How does a binder grip a surface where oily and aromatic side chains sit beside charged ones? Burying the first kind is usually favorable, while stripping water from the second has a cost. This is the problem posed by a patch of helices and loops on the target, an antitoxin Xre/MbcA/ParS-like toxin-binding domain-containing protein.

Target sequence: MKSHRDAKDSARDPRKVIAQLGTTGDELARTLGLDKDATRRMESDDIQRRIGSMLEVLSKVEPRFGSMIMAYAWYRFEPLSGFSGETAMELVRCDRVQDVLTYIDAVNAGVHA

The binder is a 123-residue nanobody, starting from this sequence: EVQLLESGGGEVQPGGSLRLSCAASGFTFSDYFMSWYRQAPGKQREWVSTIGVEGEAYAAESVKGRFTISRDNAKNTLYLQMSSLRAEDTAVYYCAKVFSGILYSHSPSDLYWGQGTLVTVKP

Residues are numbered sequentially along each chain, without an antibody numbering scheme. All structures and effects of mutations come from computational prediction rather than measurement. Each mutant is made from, and compared with, the best design so far, called the parent.

## Mutant 1: Y58R

Binder Tyr58, in CDR2, rests against target Ile69. Is predicted binding diminished in the Y58R mutant?

Prediction: Yes, diminished. No reliable pose emerges, and Tyr58 stays. A flexible, charged arginine is probably a poor partner for nonpolar isoleucine.

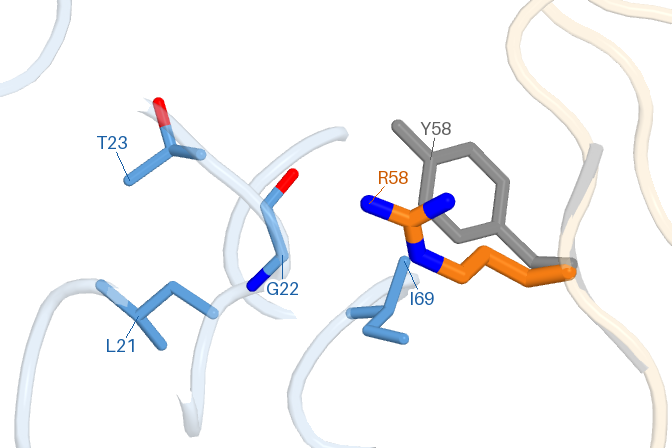
Y58R is laid onto the parent's pose, with the old side chain gray, the new one orange, and target Leu21, Gly22, Thr23 and Ile69 blue. Each close-up shows one of several predicted models, with close polar atoms joined by dashes; the text counts only contacts that most of the models share.

## Mutant 2: S35N

Binder Ser35, in CDR1, grazes target Met70. Is S35N a good idea or a bad idea for binding?

Prediction: A bad idea; modelled binding drops, so serine stays. The complex cannot be placed with confidence, but asparagine may need more room than this spot offers.

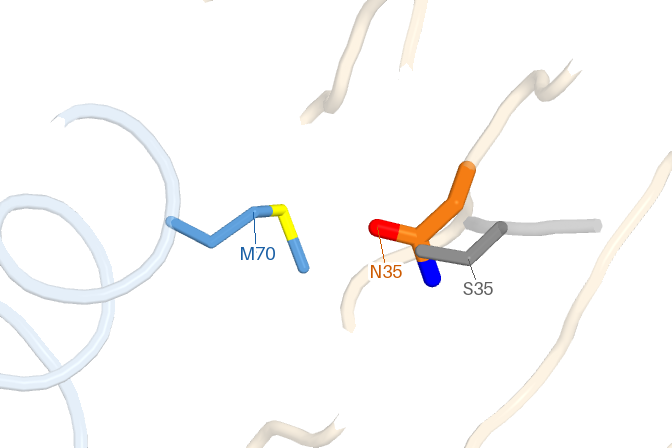
S35N is shown with target Met70.

## Mutant 3: F33M

Binder Phe33, in CDR1, lies against target Ala73 and Phe77. What happens to affinity when F33M is introduced?

Prediction: Expected affinity falls, the pose is uncertain, and the parent stands. A flat ring plausibly covers these nonpolar residues better than a flexible chain does.

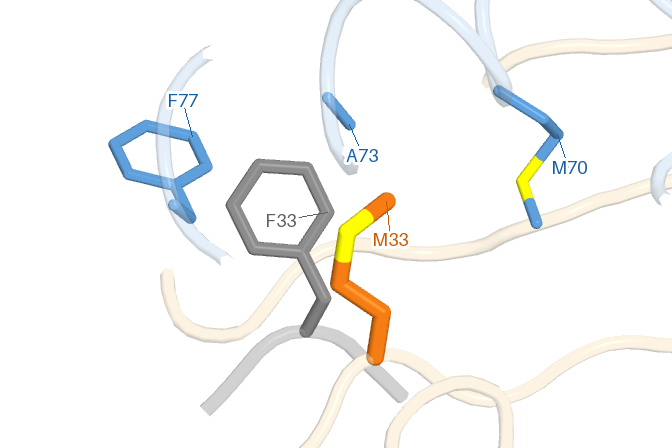
F33M is shown with target Met70, Ala73 and Phe77.

## Mutant 4: D110P

Binder Asp110, in CDR3, makes no lasting contact with the target. Is predicted binding diminished in the D110P mutant?

Prediction: No; it is enhanced, and D110P joins the parent. Proline makes no lasting contact either, but the pose shifts. Binder Ser105 now meets target Pro79, binder Pro108 meets target Ser81, and binder Ser109 forms a backbone hydrogen bond to target Glu78. Proline may help by stiffening the loop, though removing a negative charge could also matter.

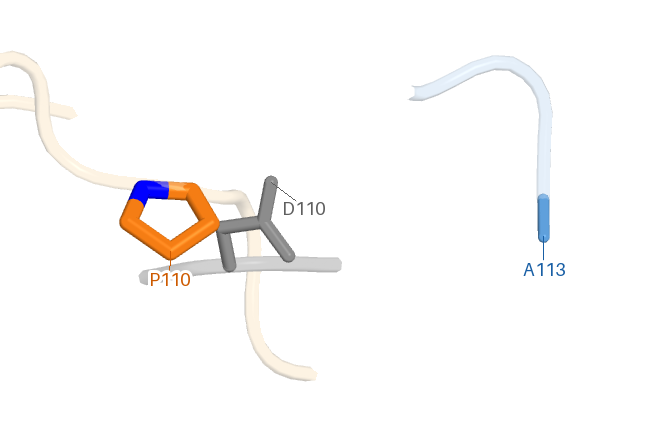
D110P is shown with target Ala113.

## Mutant 5: S100M

Binder Ser100, in CDR3, makes a backbone hydrogen bond to target Glu78. Is S100M a good idea or a bad idea for binding?

Prediction: A bad idea; computed binding drops sharply, with no dependable pose, and serine stays. Methionine has the same backbone, so its bulk is the likelier problem.

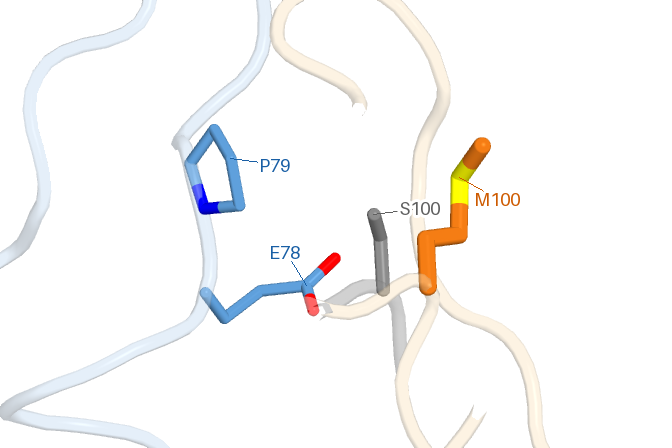
S100M is shown with target Glu78 and Pro79.

## Mutant 6: F99L

Binder Phe99, in CDR3, nestles among target Phe65, Met70, Ala73, Trp74 and Glu78. What happens to affinity when F99L is introduced?

Prediction: Modelled affinity falls, the placement is unreliable, and Phe99 stays. Leucine is nonpolar too, but probably fills this partly aromatic hollow less well.

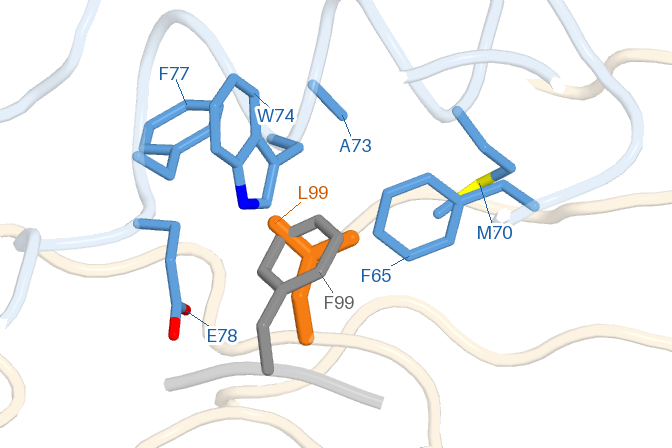
F99L is shown with target Phe65, Met70, Ala73, Trp74, Phe77 and Glu78.

## Mutant 7: L111I

Binder Leu111, in CDR3, only brushes target Arg64 and Phe65. Is predicted binding diminished in the L111I mutant?

Prediction: No; it is greatly enhanced, and L111I is carried forward. Ile111 packs against both residues. Binder Tyr37 also settles on target Phe65, and binder Pro108 trades target Ser81 for target Tyr103 and Val107. Binder Ser100 loses its hydrogen bond to target Glu78, and binder Ser105 leaves target Pro79. Leucine and isoleucine are isomers, so shape is the likely cause: branching nearer the backbone may seat the loop better.

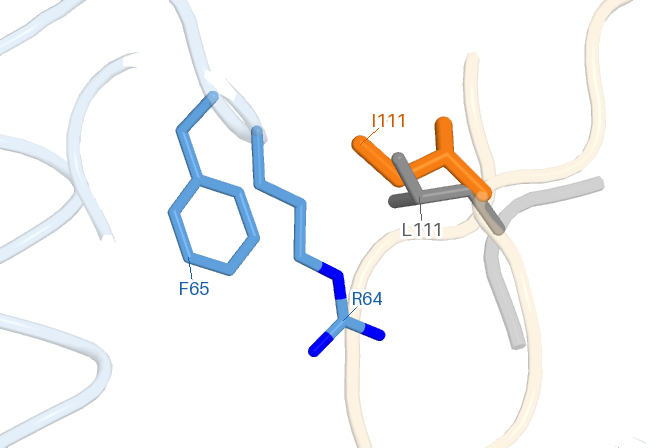
L111I is shown with target Arg64 and Phe65.

## Mutant 8: S100H

Binder Ser100 now lightly touches target Phe77, Glu78 and Pro79. Is S100H a good idea or a bad idea for binding?

Prediction: A bad idea; expected binding drops steeply, and the parent stands. Histidine skims target Phe77 and Glu78. Binder Ser109 gains a backbone hydrogen bond to that glutamate, but binder Tyr104 leaves target Ser84 and Gly85. The larger side chain may displace the loop.

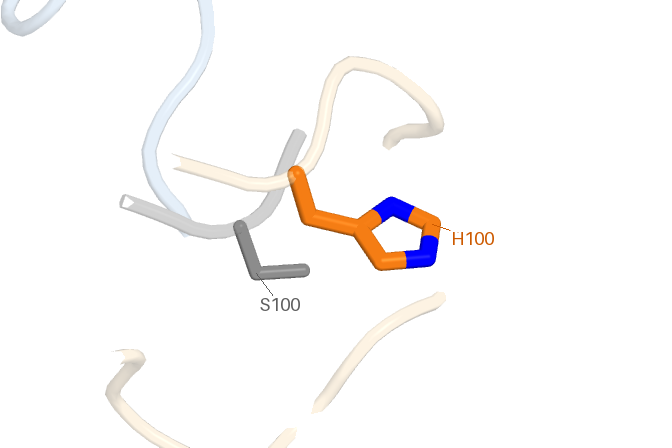
S100H is shown with no target residue near enough to draw.

## Mutant 9: Y58H

Binder Tyr58 still leans on target Ile69. What happens to affinity when Y58H is introduced?

Prediction: Computed affinity falls sharply, so tyrosine stays. Histidine keeps the Ile69 contact, yet binder Tyr37 no longer packs against target Phe65, nor binder Pro108 against target Tyr103. The smaller, more polar ring may alter how the whole nanobody sits.

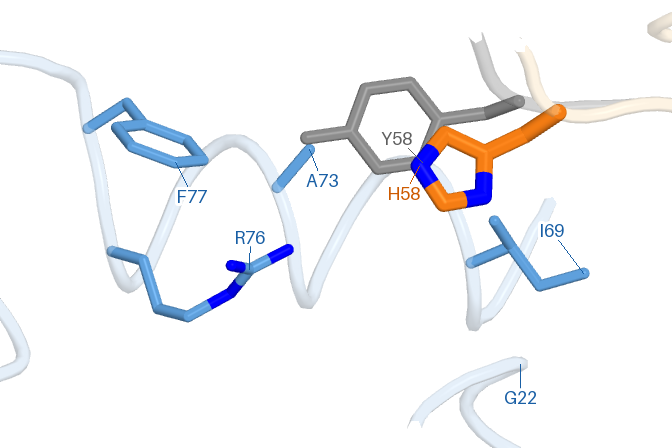
Y58H is shown with target Gly22, Ile69, Ala73, Arg76 and Phe77.

## Mutant 10: Y104L

Binder Tyr104, in CDR3, covers target Pro79, Ser84 and Gly85. Is predicted binding diminished in the Y104L mutant?

Prediction: No; it is enhanced, and Y104L joins the parent. Leu104 merely grazes target Ser81, but its binder neighbor Leu103 now packs against target Pro79, Ser81 and Gly85. Binder Pro108 loses target Val107. Removing the bulky ring seems to let the neighbor take over this target loop.

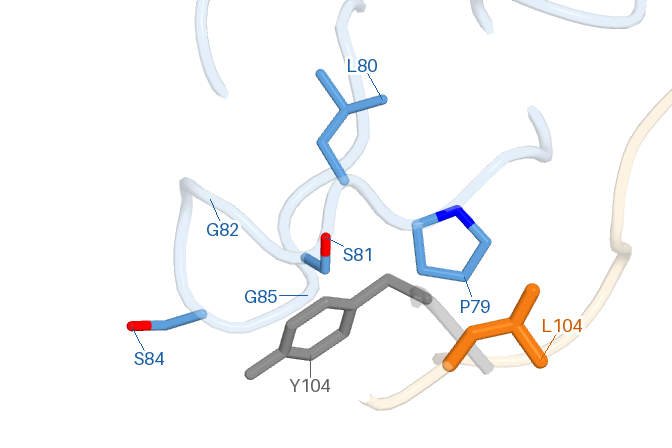
Y104L is shown with target Pro79, Leu80, Ser81, Gly82, Ser84 and Gly85.

## Mutant 11: I111Q

Binder Ile111 presses on target Phe65. Is I111Q a good idea or a bad idea for binding?

Prediction: A bad idea; modelled binding drops greatly, no trustworthy pose appears, and isoleucine stays. A polar amide probably gains too little against phenylalanine to repay the loss of its water.

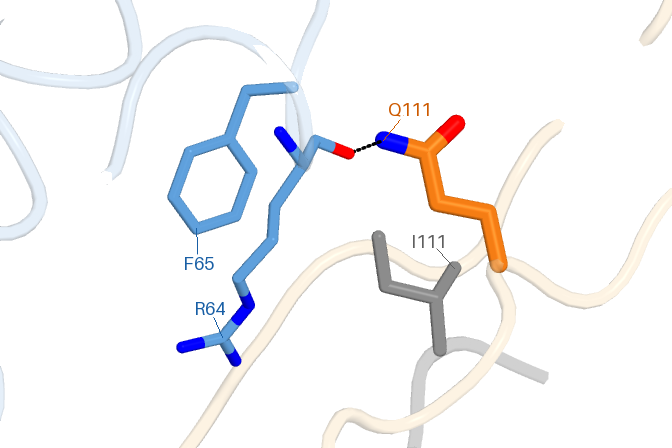
I111Q is shown with target Arg64 and Phe65.

## Mutant 12: F99N

Binder Phe99 now contacts target Phe65, Ala73, Trp74 and Glu78. What happens to affinity when F99N is introduced?

Prediction: Expected affinity falls steeply, the pose is in doubt, and Phe99 stays. Asparagine is probably both too small and too polar for this hollow.

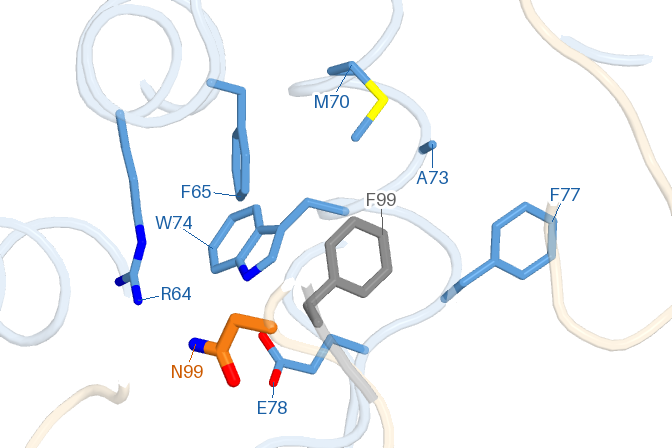
F99N is laid onto the parent's pose, among target residues including Phe65, Ala73, Trp74 and Glu78.

## Mutant 13: A59Y

Binder Ala59, in CDR2, just reaches target Ile69. Is predicted binding diminished in the A59Y mutant?

Prediction: No, it is about the same, and the parent keeps alanine. Tyrosine also only brushes Ile69, suggesting that its extra bulk lies mostly outside the interface.

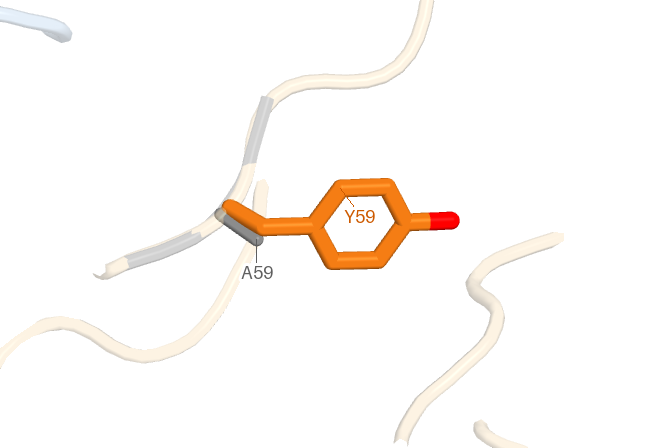
A59Y is shown with no target residue near enough to draw.

## Mutant 14: Y58V

Binder Tyr58 sits against target Ile69. Is Y58V a good idea or a bad idea for binding?

Prediction: A bad idea; computed binding drops sharply, with no convincing pose, and tyrosine stays. Being nonpolar is apparently not enough, as valine lacks the ring's reach and breadth.

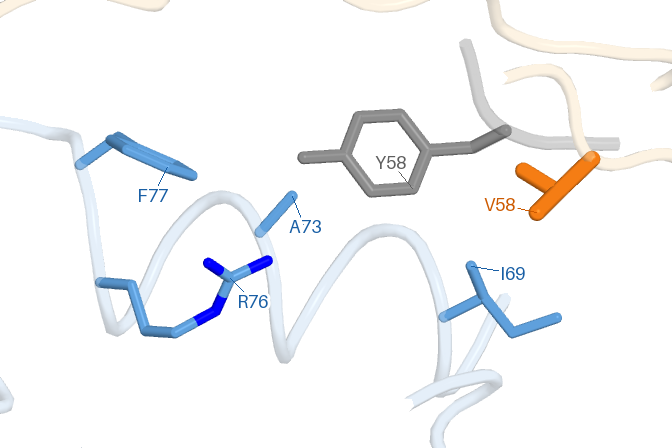
Y58V is shown with target Ile69, Ala73, Arg76 and Phe77.

## Mutant 15: Y58H

Binder Tyr58 contacts target Ile69 in a parent that now carries Y104L. What happens to affinity when Y58H is introduced here?

Prediction: Modelled affinity again falls greatly, and the parent stands. Histidine retains Ile69 and binder Phe33 gains target Ala73, but binder Leu103 loses target Ser81 and binder Pro108 loses target Tyr103. That last loss occurs in both parents, suggesting that Tyr58 helps position distant contacts.

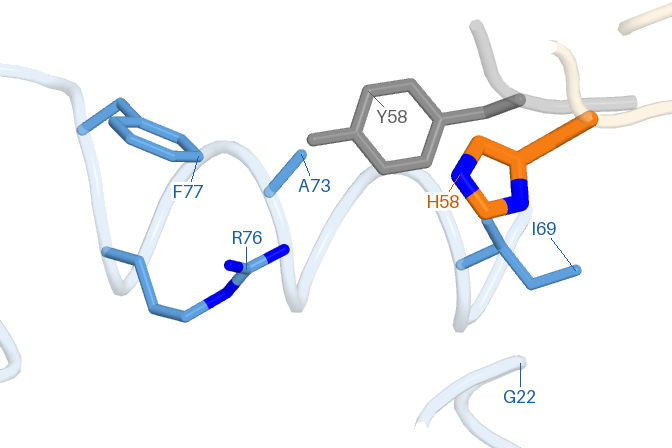
Y58H is shown with target Gly22, Ile69, Ala73, Arg76 and Phe77.

## Mutant 16: Y58Q

Binder Tyr58 has target Ile69 as its packing partner. Is predicted binding diminished in the Y58Q mutant?

Prediction: Yes, greatly diminished, so tyrosine stays. Glutamine keeps Ile69 and adds a hydrogen bond to the backbone of target Gly22, while binder Pro108 loses target Tyr103. The added bond apparently cannot replace a broad aromatic face.

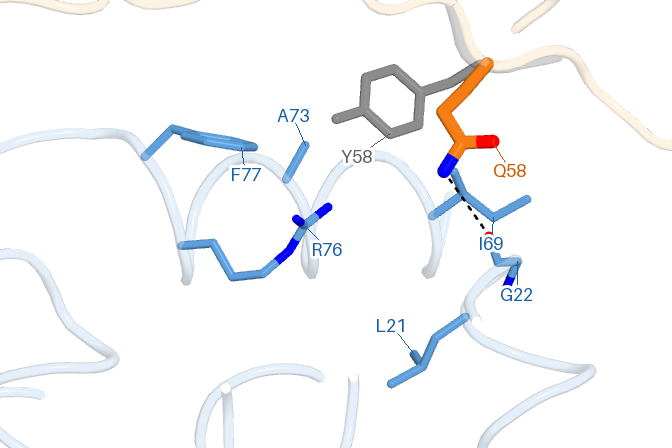
Y58Q is shown with target residues including Gly22 and Ile69.

## Mutant 17: I111W

Binder Ile111 rests on target Phe65. Is I111W a good idea or a bad idea for binding?

Prediction: A bad idea; expected binding drops steeply, and isoleucine stays. Tryptophan reaches target Met70 as well as Phe65, but binder Leu103 leaves target Ser81 and binder Pro108 leaves target Tyr103. The large ring may lever the rest of CDR3 out of place.

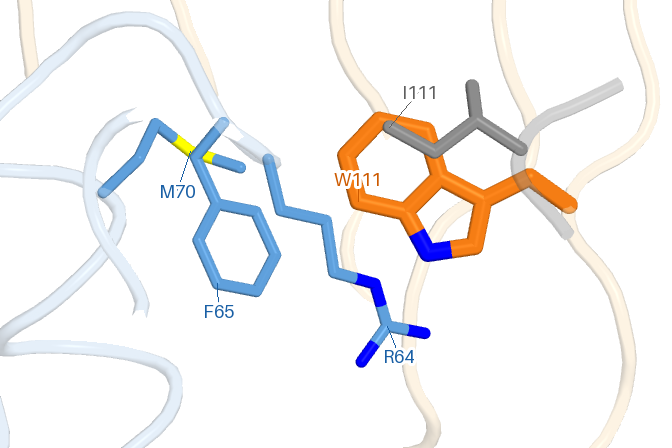
I111W is shown with target Arg64, Phe65 and Met70.

## Mutant 18: S100R

Binder Ser100 skims target Phe77, Glu78 and Pro79. What happens to affinity when S100R is introduced?

Prediction: Computed affinity falls sharply, and serine stays. Arginine only grazes target Phe77 and Glu78, forming no salt bridge, and binder Leu103 loses target Ser81. As with methionine and histidine, size is the suspect, though the contacts do not establish why.

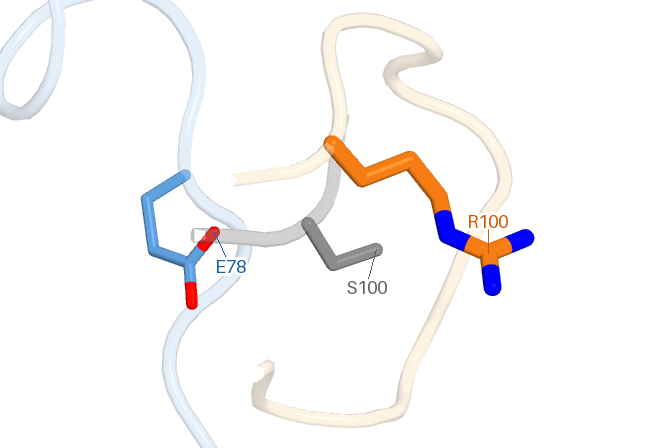
S100R is shown with target Glu78.

## Mutant 19: F99L

Binder Phe99 lies among target Phe65, Ala73, Trp74 and Glu78. Is predicted binding diminished by F99L now that the parent also carries L111I and Y104L?

Prediction: Yes, greatly diminished, and Phe99 stays. Leucine contacts target Phe65, Met70, Ala73 and Trp74 but no longer packs against Glu78. Binder Tyr37 loses its packing with target Phe65, and binder Leu103 with target Ser81. The full ring seems to support the surrounding interface.

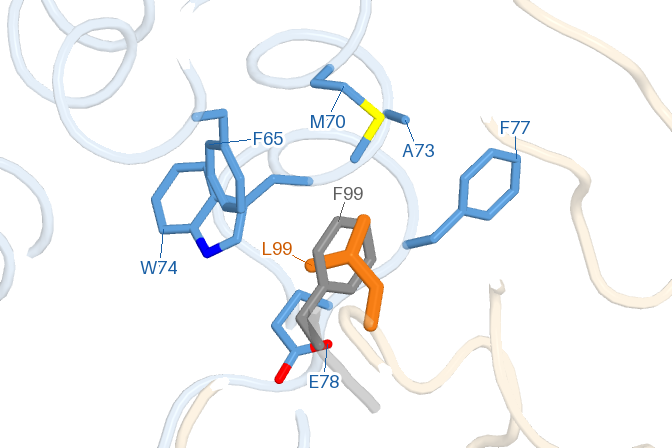
F99L is shown with target Phe65, Met70, Ala73, Trp74, Phe77 and Glu78.

## What this target wants

The best design in the series is mutant 10, which carries Y104L, D110P and L111I. Its interface is modelled with confidence, and it is predicted to bind far better than the starting design.

Its sequence: EVQLLESGGGEVQPGGSLRLSCAASGFTFSDYFMSWYRQAPGKQREWVSTIGVEGEAYAAESVKGRFTISRDNAKNTLYLQMSSLRAEDTAVYYCAKVFSGILLSHSPSPIYWGQGTLVTVKP

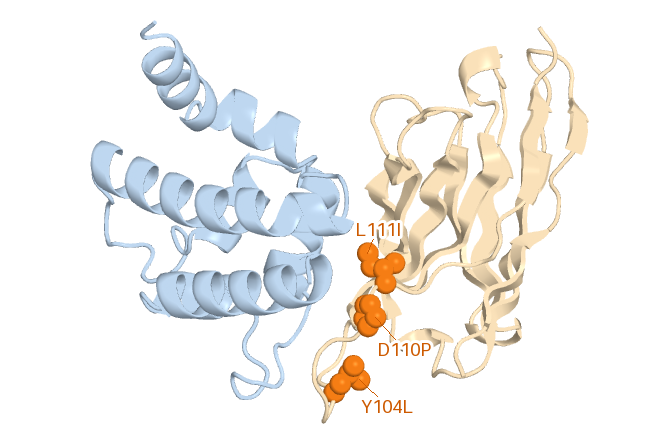
The whole complex is shown with the target pale blue, the binder pale orange, and the side chains changed by Y104L, D110P and L111I as orange spheres.

The predictions favor close nonpolar packing over the target's helices. Binder Phe99 fits among target Phe65, Ala73, Trp74 and Glu78. Binder Tyr37, Val98 and Ile111 also gather around Phe65, with Tyr37 hydrogen bonding to its backbone. Binder Trp47, Thr50 and Tyr58 together cover target Ser67, Ile69 and Met70, while binder Phe33 meets target Phe77. Further along CDR3, Leu103 lies on target Pro79, Ser81 and Gly85, binder His106 makes a backbone hydrogen bond to that serine, and binder Pro108 reaches target Tyr103.

Among the binder side chains compared, the predictions favor phenylalanine at 33 and 99, tyrosine at 58, isoleucine at 111, and small serines at 35 and 100. Proline at 110 and leucine at 104 appear to help through their neighbors, and position 59 accepts either alanine or tyrosine. The predictions disfavor giving up the six-membered rings at 33, 58 and 99, enlarging 35 or 100, and placing a polar or oversized residue at 111, even when a replacement gains a contact of its own.